# Antibody edits at an acidic helix of an aphid nucleoplasmin-like protein

The site on this nucleoplasmin-like domain-containing protein from Aphidinae poses a mixed chemical problem. A short helix and its flanking loops place acidic side chains beside phenylalanines, followed by an arginine and several polar residues. An antibody Fv has to cover the nonpolar surface while accommodating charges of both signs.

Target sequence: MDSLKLTLTTQTGVQFISIGDLTVDRAYPILKMVNKDTQYGRAIICTLEADEGTHLEAYLPKSVQLEDDEIFEFNARTNKNLKLIYKGQWRRAFNITFE

Starting Fv: VH: EVQLVQSGAEVKKPGASVKVSCKASGYDSKRRSMHWVRQAPGQGLEWIGGIYRIVNATEYRRKFQGRVTMTADTSTSTVYMELSSLRSEDTAVYYCARLNALRFPYWGQGTLVTVSS VL: DVQVTQSPSSLSASVGDRVTITCRSSQSVESDGGYNILSWYLHKPGKAPQLLIYEATKRQSGVPDRFSGSGSGTDFTLTISSLQPEDFATYYCMQYWKDLYTFGQGTKVEIK

Structure prediction before any mutation:
Amino acid sequence: MDSLKLTLTTQTGVQFISIGDLTVDRAYPILKMVNKDTQYGRAIICTLEADEGTHLEAYLPKSVQLEDDEIFEFNARTNKNLKLIYKGQWRRAFNITFE
Amino acid sequence: EVQLVQSGAEVKKPGASVKVSCKASGYDSKRRSMHWVRQAPGQGLEWIGGIYRIVNATEYRRKFQGRVTMTADTSTSTVYMELSSLRSEDTAVYYCARLNALRFPYWGQGTLVTVSS
Amino acid sequence: DVQVTQSPSSLSASVGDRVTITCRSSQSVESDGGYNILSWYLHKPGKAPQLLIYEATKRQSGVPDRFSGSGSGTDFTLTISSLQPEDFATYYCMQYWKDLYTFGQGTKVEIK
Repeated sequence: MDSLKLTLTTQTGVQFISIGDLTVDRAYPILKMVNKDTQYGRAIICTLEADEGTHLEAYLPKSVQLEDDEIFEFNARTNKNLKLIYKGQWRRAFNITFE
Repeated sequence: EVQLVQSGAEVKKPGASVKVSCKASGYDSKRRSMHWVRQAPGQGLEWIGGIYRIVNATEYRRKFQGRVTMTADTSTSTVYMELSSLRSEDTAVYYCARLNALRFPYWGQGTLVTVSS
Repeated sequence: DVQVTQSPSSLSASVGDRVTITCRSSQSVESDGGYNILSWYLHKPGKAPQLLIYEATKRQSGVPDRFSGSGSGTDFTLTISSLQPEDFATYYCMQYWKDLYTFGQGTKVEIK
């Protein structure tokens, strides 16, 4: 992917990314979540903190499901303290954990 | 709809401990935290703390830190609040309440705890 | 710690009166996403508290439309547009801030 696209994305402070492109075993603080209706069903978009001032957005696997009021509660908390960890791909699925 | 049913009234002496239970019946998502609020005679409502049942994480108001312990038994849909080193000012009605999106729509019936000589 | 002060501490009113209760907090209740996380409760002796208003302005399901909430930041108001016999109770606001839940001292609404 060309460096101009990355430069412009970094300047906006938000970058969409596949979970498979996250650094394996790195803990990414989750800053917020949004439920999204897609052609493949309901999924969660999470906003992750990468380097200071840089945010990444990624779809969680569809097997991860939260109710709207659970997402509201998380987004409204002042101390969120939840991190996403990518553990690598198994077959066609991205293996993730949360701490 | 969830209903919260608490254990019965207790009479205790100063220095003792009390353990109050709160059982959820009906549909109850254990992903929702359970909290405790008390009201002493002539006083307002006072939040004590809460427990996140799946992970047994707790948050307590500072004045109760070291005297209160909240636990959960998810197999029975029951939470417990234990308050130790009781004083006469701990006489109160103790309520459990379930948090939903940072508010309390569901409450138990209350448990009177009386601390007297 | 957050301080939450209600005004007045008590009031006497007649059925049909408009009643206004205020709640002032020492910290803004806005979250990182701009939410006003303040709620109002009704409490009668011998009964559990009852949620009336959440997120400062939203009425809980089953609560009559004579109850309304307003305000933002540090100053909030509960209004009962036409007081009914069942509305004589003590009213509390509650603020969420940094995983703590703080009730106001209460406002007792008595029949005149």

All structures and binding changes described here are computed predictions, not experimental observations. Binder residues carry H: or L: for the heavy or light chain, target residues have no prefix, and numbering is sequential along each chain. Each step is compared with the baseline, the best design up to that point.

## The light chain and the R77 loop

Step 1 combines L:D32E and L:D99P, and what they do is sharply reduce predicted binding. In the baseline, L:D32 has no stable target contact, while L:D99 in CDR-L3 forms a salt bridge with R77 and a hydrogen bond to N79. The variant cannot be placed reliably. Losing that carboxylate is a plausible cause, but the edits are not separated.

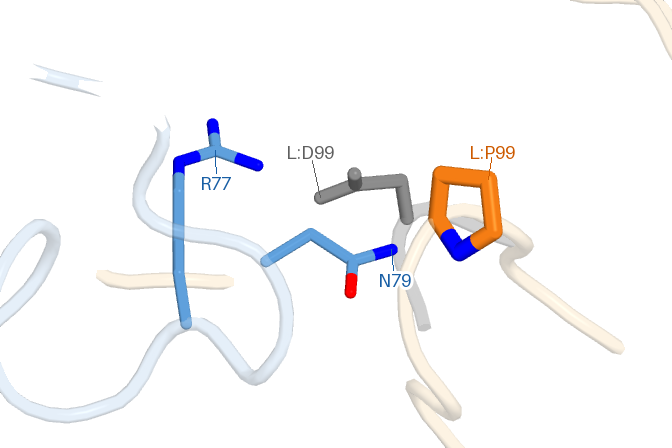
L:D99P overlaid on the earlier pose near R77 and N79, with the old side chain gray, the new one orange and target residues blue. Dashes in these pictures mark polar contacts in a single prediction; some don't hold up in repeat predictions, and the text doesn't count them.

Step 2 puts L:Y96N on the binder; predicted affinity decreases greatly. This CDR-L3 tyrosine lies against R77 and hydrogen-bonds to the T78 backbone. No dependable pose emerges with asparagine, which is probably too short to do both jobs.

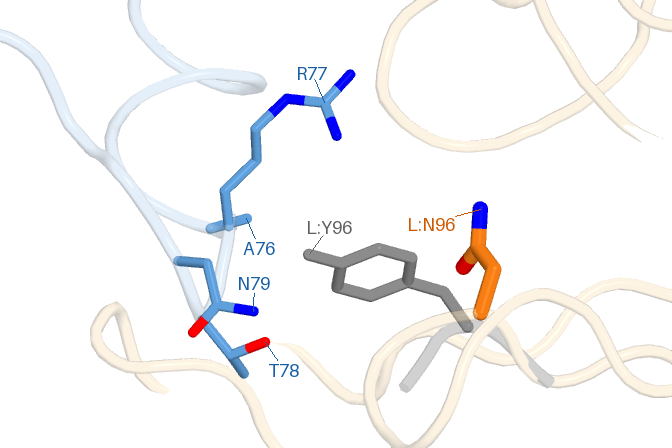
L:Y96N overlaid on the earlier pose beside A76, R77, T78 and N79.

## CDR-H3 and the helix

Under H:L102Y in step 3, computed affinity goes down steeply. The leucine rests against E73 and A76, and the variant's position is uncertain. A rigid ring may not fit this close to the helix.

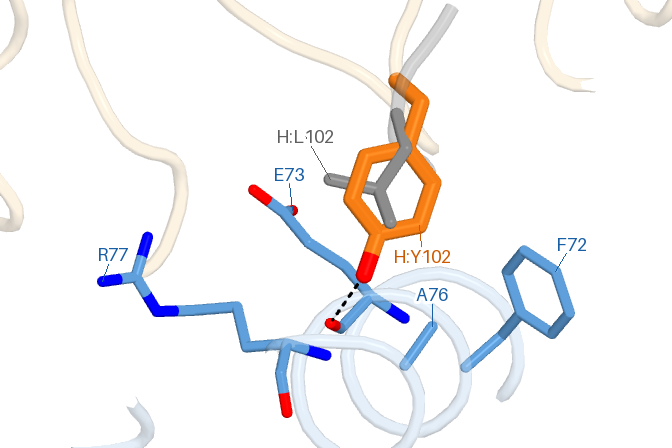
H:L102Y beside F72, E73, A76 and R77.

In step 4, the H:L102R variant's predicted grip is looser than before, though the loss is smaller than with tyrosine. Arginine could in principle pair with E73, but no reliable pose supports that. Both results suggest a preference for a moderately sized aliphatic side chain.

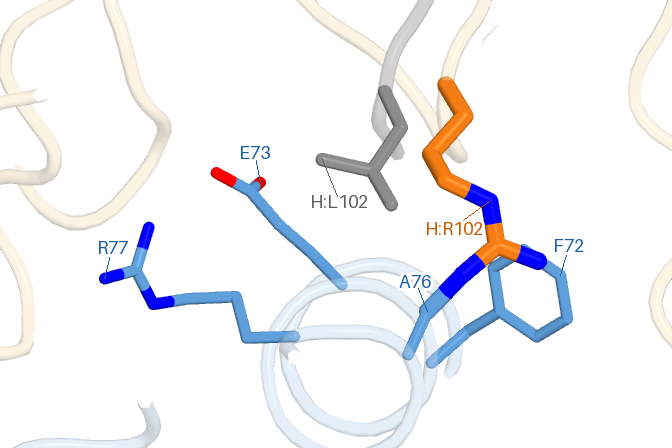
H:L102R beside F72, E73, A76 and R77.

What H:L99V does in step 5 is boost predicted binding, and it enters the baseline. Leucine grazes E73 and R77, and valine grazes only E73, but the pose shifts. H:S33 gains a hydrogen bond to E73, H:I54 meets L66 and H:V55 meets F74. Packing is lost between H:R32 and E70, H:L102 and E73, and L:E55 and F72. The smaller residue probably helps indirectly, by letting neighboring loops settle differently.

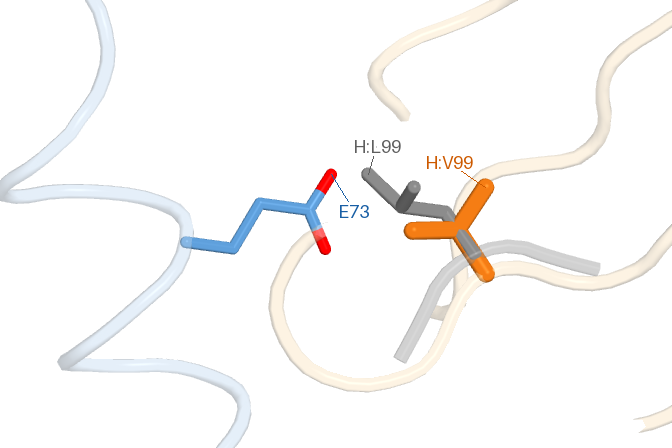
H:L99V near E73, with the old binder overlaid on the new pose.

## Light-chain contacts and CDR-H2

Step 6 introduces L:Y35S and L:D99S; modelled affinity falls far below the baseline. L:Y35 in CDR-L1 covers F72, N75 and A76, while L:D99 now lies against R77 and T78 and hydrogen-bonds to the backbone of T78 and N79. The serine variant has no trustworthy pose, and either the missing ring or the missing carboxylate could be responsible.

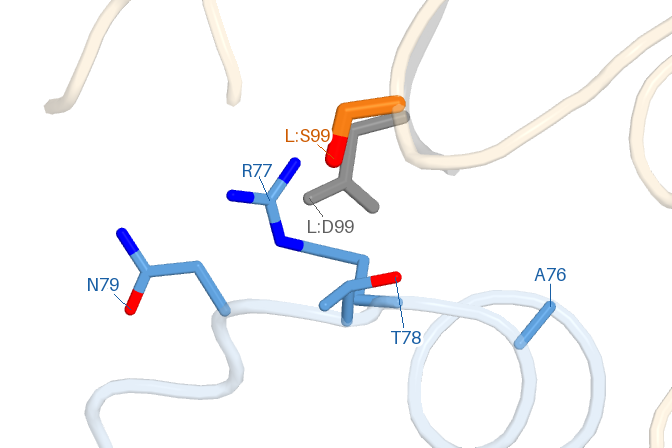
L:D99S overlaid on the earlier pose beside A76, R77, T78 and N79.

Under H:I54H and L:E55L in step 7, predicted affinity goes down. H:I54 in CDR-H2 contacts L66 and E70, whereas histidine finds no steady partner. L:L55 reaches F72, which the glutamate does not, and H:L102 regains E73. However, H:S33 loses its hydrogen bond and H:V55 leaves F74 and R77. The heavy-chain losses appear to outweigh the gains.

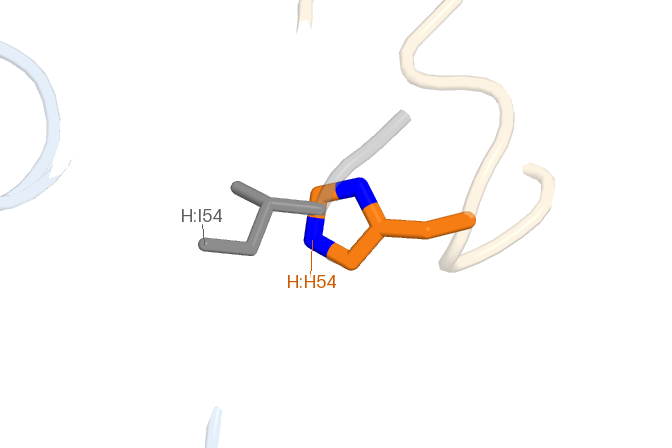
H:I54H with the old binder overlaid on the new pose and no target residue near enough to draw.

In step 8, the expected grip of the H:I54Y and L:D99I variant is much looser than before. The edits replace the isoleucine beside L66 and E70 and the aspartate at the R77 loop, and the complex cannot be modelled with confidence. Crowding by tyrosine and loss of polar contacts are both possible explanations.

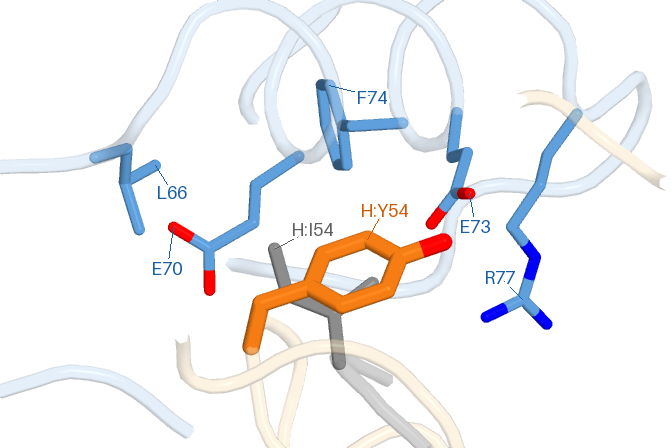
H:I54Y among L66, E70, E73, F74 and R77.

## Heavy-chain loops around L66 and F72

Step 9 pairs H:R31K with H:A101K, and their effect is to boost predicted binding, so both are carried forward. In CDR-H1, H:K31 trades the arginine's salt bridge with E70 for packing against L66 and E70. In CDR-H3, H:K101 touches D69 and F72, as alanine does. H:S33 adds a backbone hydrogen bond to E73, while H:V55 loses R77. Neither edit can be credited alone.

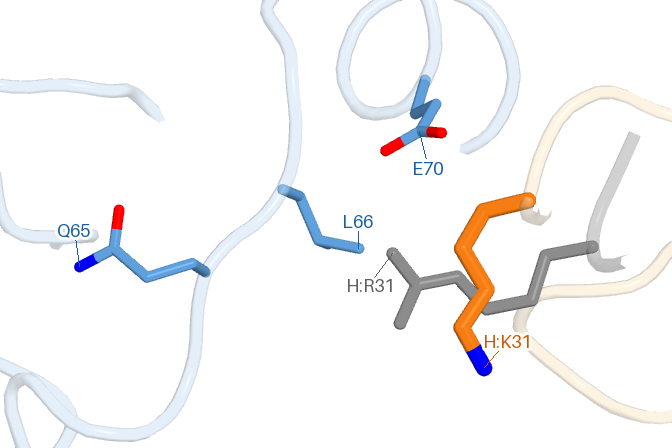
H:R31K beside Q65, L66 and E70.

Step 10 makes H:I54L and the reversion H:K101A; computed affinity increases, and this becomes the baseline. H:L54 only brushes L66 and F74, in place of firmer contact with L66 and E70, and H:A101 keeps F72 but releases D69. H:K31 gains a hydrogen bond to the Q65 backbone, H:R32 settles against E70 but loses its D69 salt bridge, and H:V55 leaves F74. These mixed changes do not clearly explain the gain.

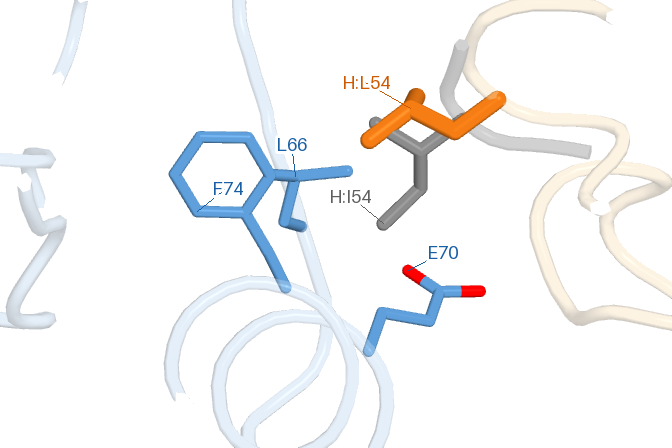
H:I54L beside L66, E70 and F74.

## Charged contacts and the L82 edge

Under H:V55T and H:E59I in step 11, predicted affinity goes down sharply. In the baseline's CDR-H2, H:V55 nestles against N81 and L82, and H:E59 forms a salt bridge with R77. The variant's placement is unresolved. One edit adds polarity at a packing contact and the other removes a paired charge, so either could be costly.

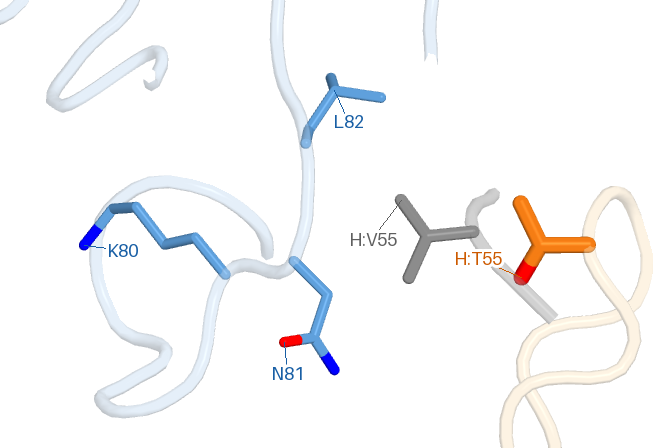
H:V55T overlaid on the earlier pose near K80, N81 and L82.

In step 12, the modelled grip of the H:R32K and H:E59I variant is looser than before. Lysine preserves the arginine's E67 salt bridge and E70 packing, and adds bridges to D69 and E70. H:I59 loses hold of R77 and H:S33 loses its backbone hydrogen bond, although H:A57 reaches N81. The broken R77 pairing seems the likelier cause, but it is not isolated.

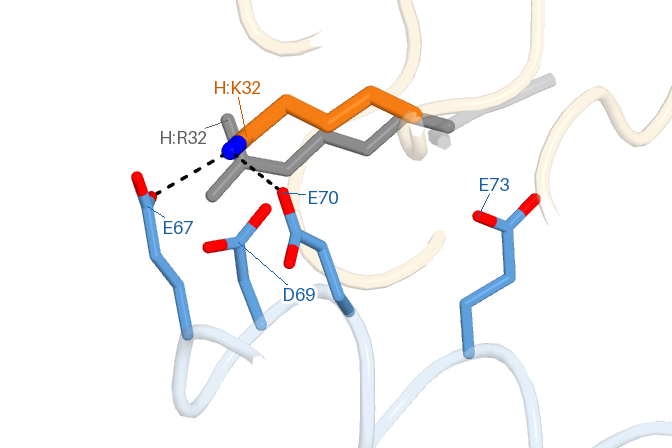
H:R32K among E67, D69, E70 and E73.

What H:R32L and H:Y52W do in step 13 is greatly reduce predicted binding. Tryptophan lies against E73 and R77 as the tyrosine does, but leucine gives up E67 and E70. H:K31 loses Q65 and H:V55 loses N81, while H:L54 gains F74. The contacts point toward the missing positive charge, without clearing the tryptophan.

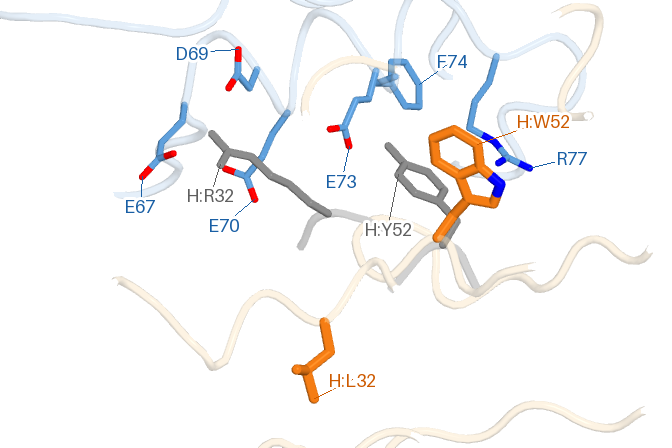
H:Y52W and H:R32L with E67, D69, E70, E73, F74 and R77.

Step 14 places H:A101R and L:Y35K on the binder; predicted affinity roughly matches the baseline, which is retained. H:R101 keeps F72 and adds a salt bridge to D69, which H:R32 also engages, and H:L54 gains F74. L:K35 keeps F72 but loses A76, and H:Y27 packing against E67 and the H:K31 bond to Q65 disappear. Gains and losses may cancel.

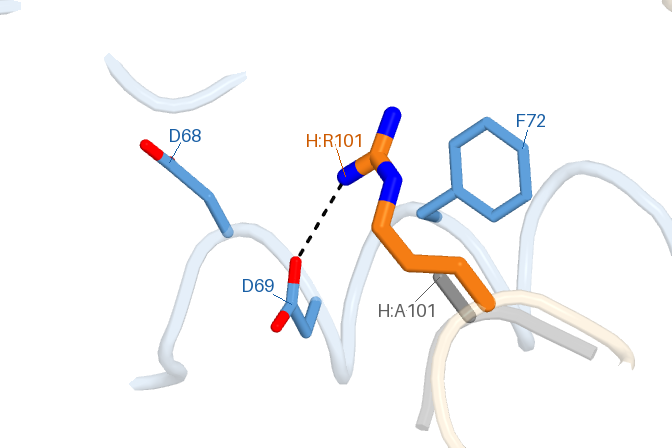
H:A101R beside D68, D69 and F72.

Under H:V55T alone in step 15, computed affinity goes down by a wide margin. Threonine retains L82 but not N81, and H:Y27 loses its hydrogen bond and packing with E67. Since valine and threonine are similar in shape, the hydroxyl is probably unwelcome beside L82. This edit could by itself account for step 11.

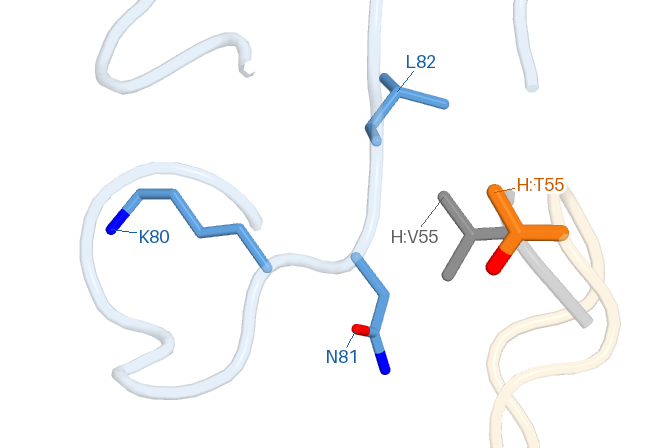
H:V55T beside K80, N81 and L82.

In step 16, the H:R32L variant's predicted grip is far looser than before. The E67 salt bridge is gone, and leucine only skims E70. H:Y27 also loses E67, and H:K31 loses Q65. The arginine apparently holds CDR-H1 against the acidic patch, and its replacement would suffice to explain step 13.

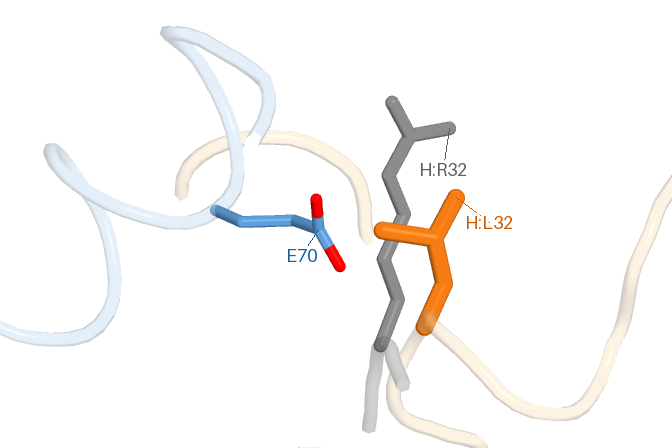
H:R32L near E70, with the old binder overlaid on the new pose.

## The interface as a whole

The best design is the step 10 baseline, which carries H:R31K, H:I54L and H:L99V. It is predicted to bind far better than the start, and its interface is modelled with confidence.

Final Fv: VH: EVQLVQSGAEVKKPGASVKVSCKASGYDSKKRSMHWVRQAPGQGLEWIGGIYRLVNATEYRRKFQGRVTMTADTSTSTVYMELSSLRSEDTAVYYCARVNALRFPYWGQGTLVTVSS VL: DVQVTQSPSSLSASVGDRVTITCRSSQSVESDGGYNILSWYLHKPGKAPQLLIYEATKRQSGVPDRFSGSGSGTDFTLTISSLQPEDFATYYCMQYWKDLYTFGQGTKVEIK

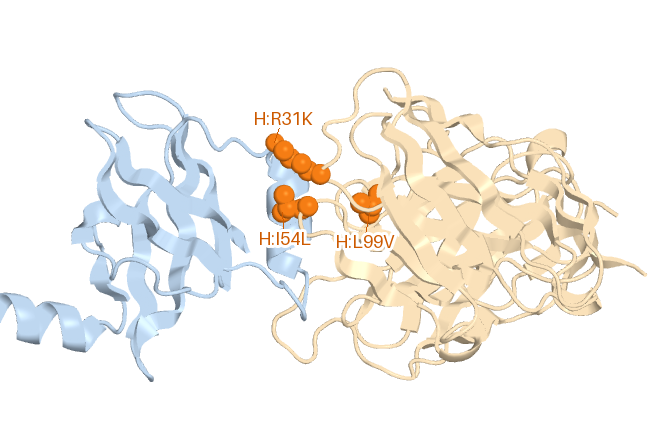
The final complex, with the target pale blue, the binder pale orange and side chains that differ from the start as orange spheres.

The predictions favor a positive side chain at H:32 facing E67 and E70, a nonpolar valine at H:55 against N81 and L82, leucine at H:102 over F72 and A76, and tyrosine at L:96 reaching the target backbone. Single edits support each of these, as they do valine over leucine at H:99. The changes to avoid are removing the H:32 charge, making H:55 polar, enlarging H:102 and shortening L:96.

Paired edits give weaker support for acidic residues at H:59 and L:99 around R77, lysine at H:31, and an aliphatic side chain over a ring at H:54. Variants with extra salt bridges to the acidic patch show no predicted gain when other contacts are lost alongside. Overall, the predictions favor a binder that pairs charges at both ends of the helix and meets its nonpolar patches with closely fitting side chains.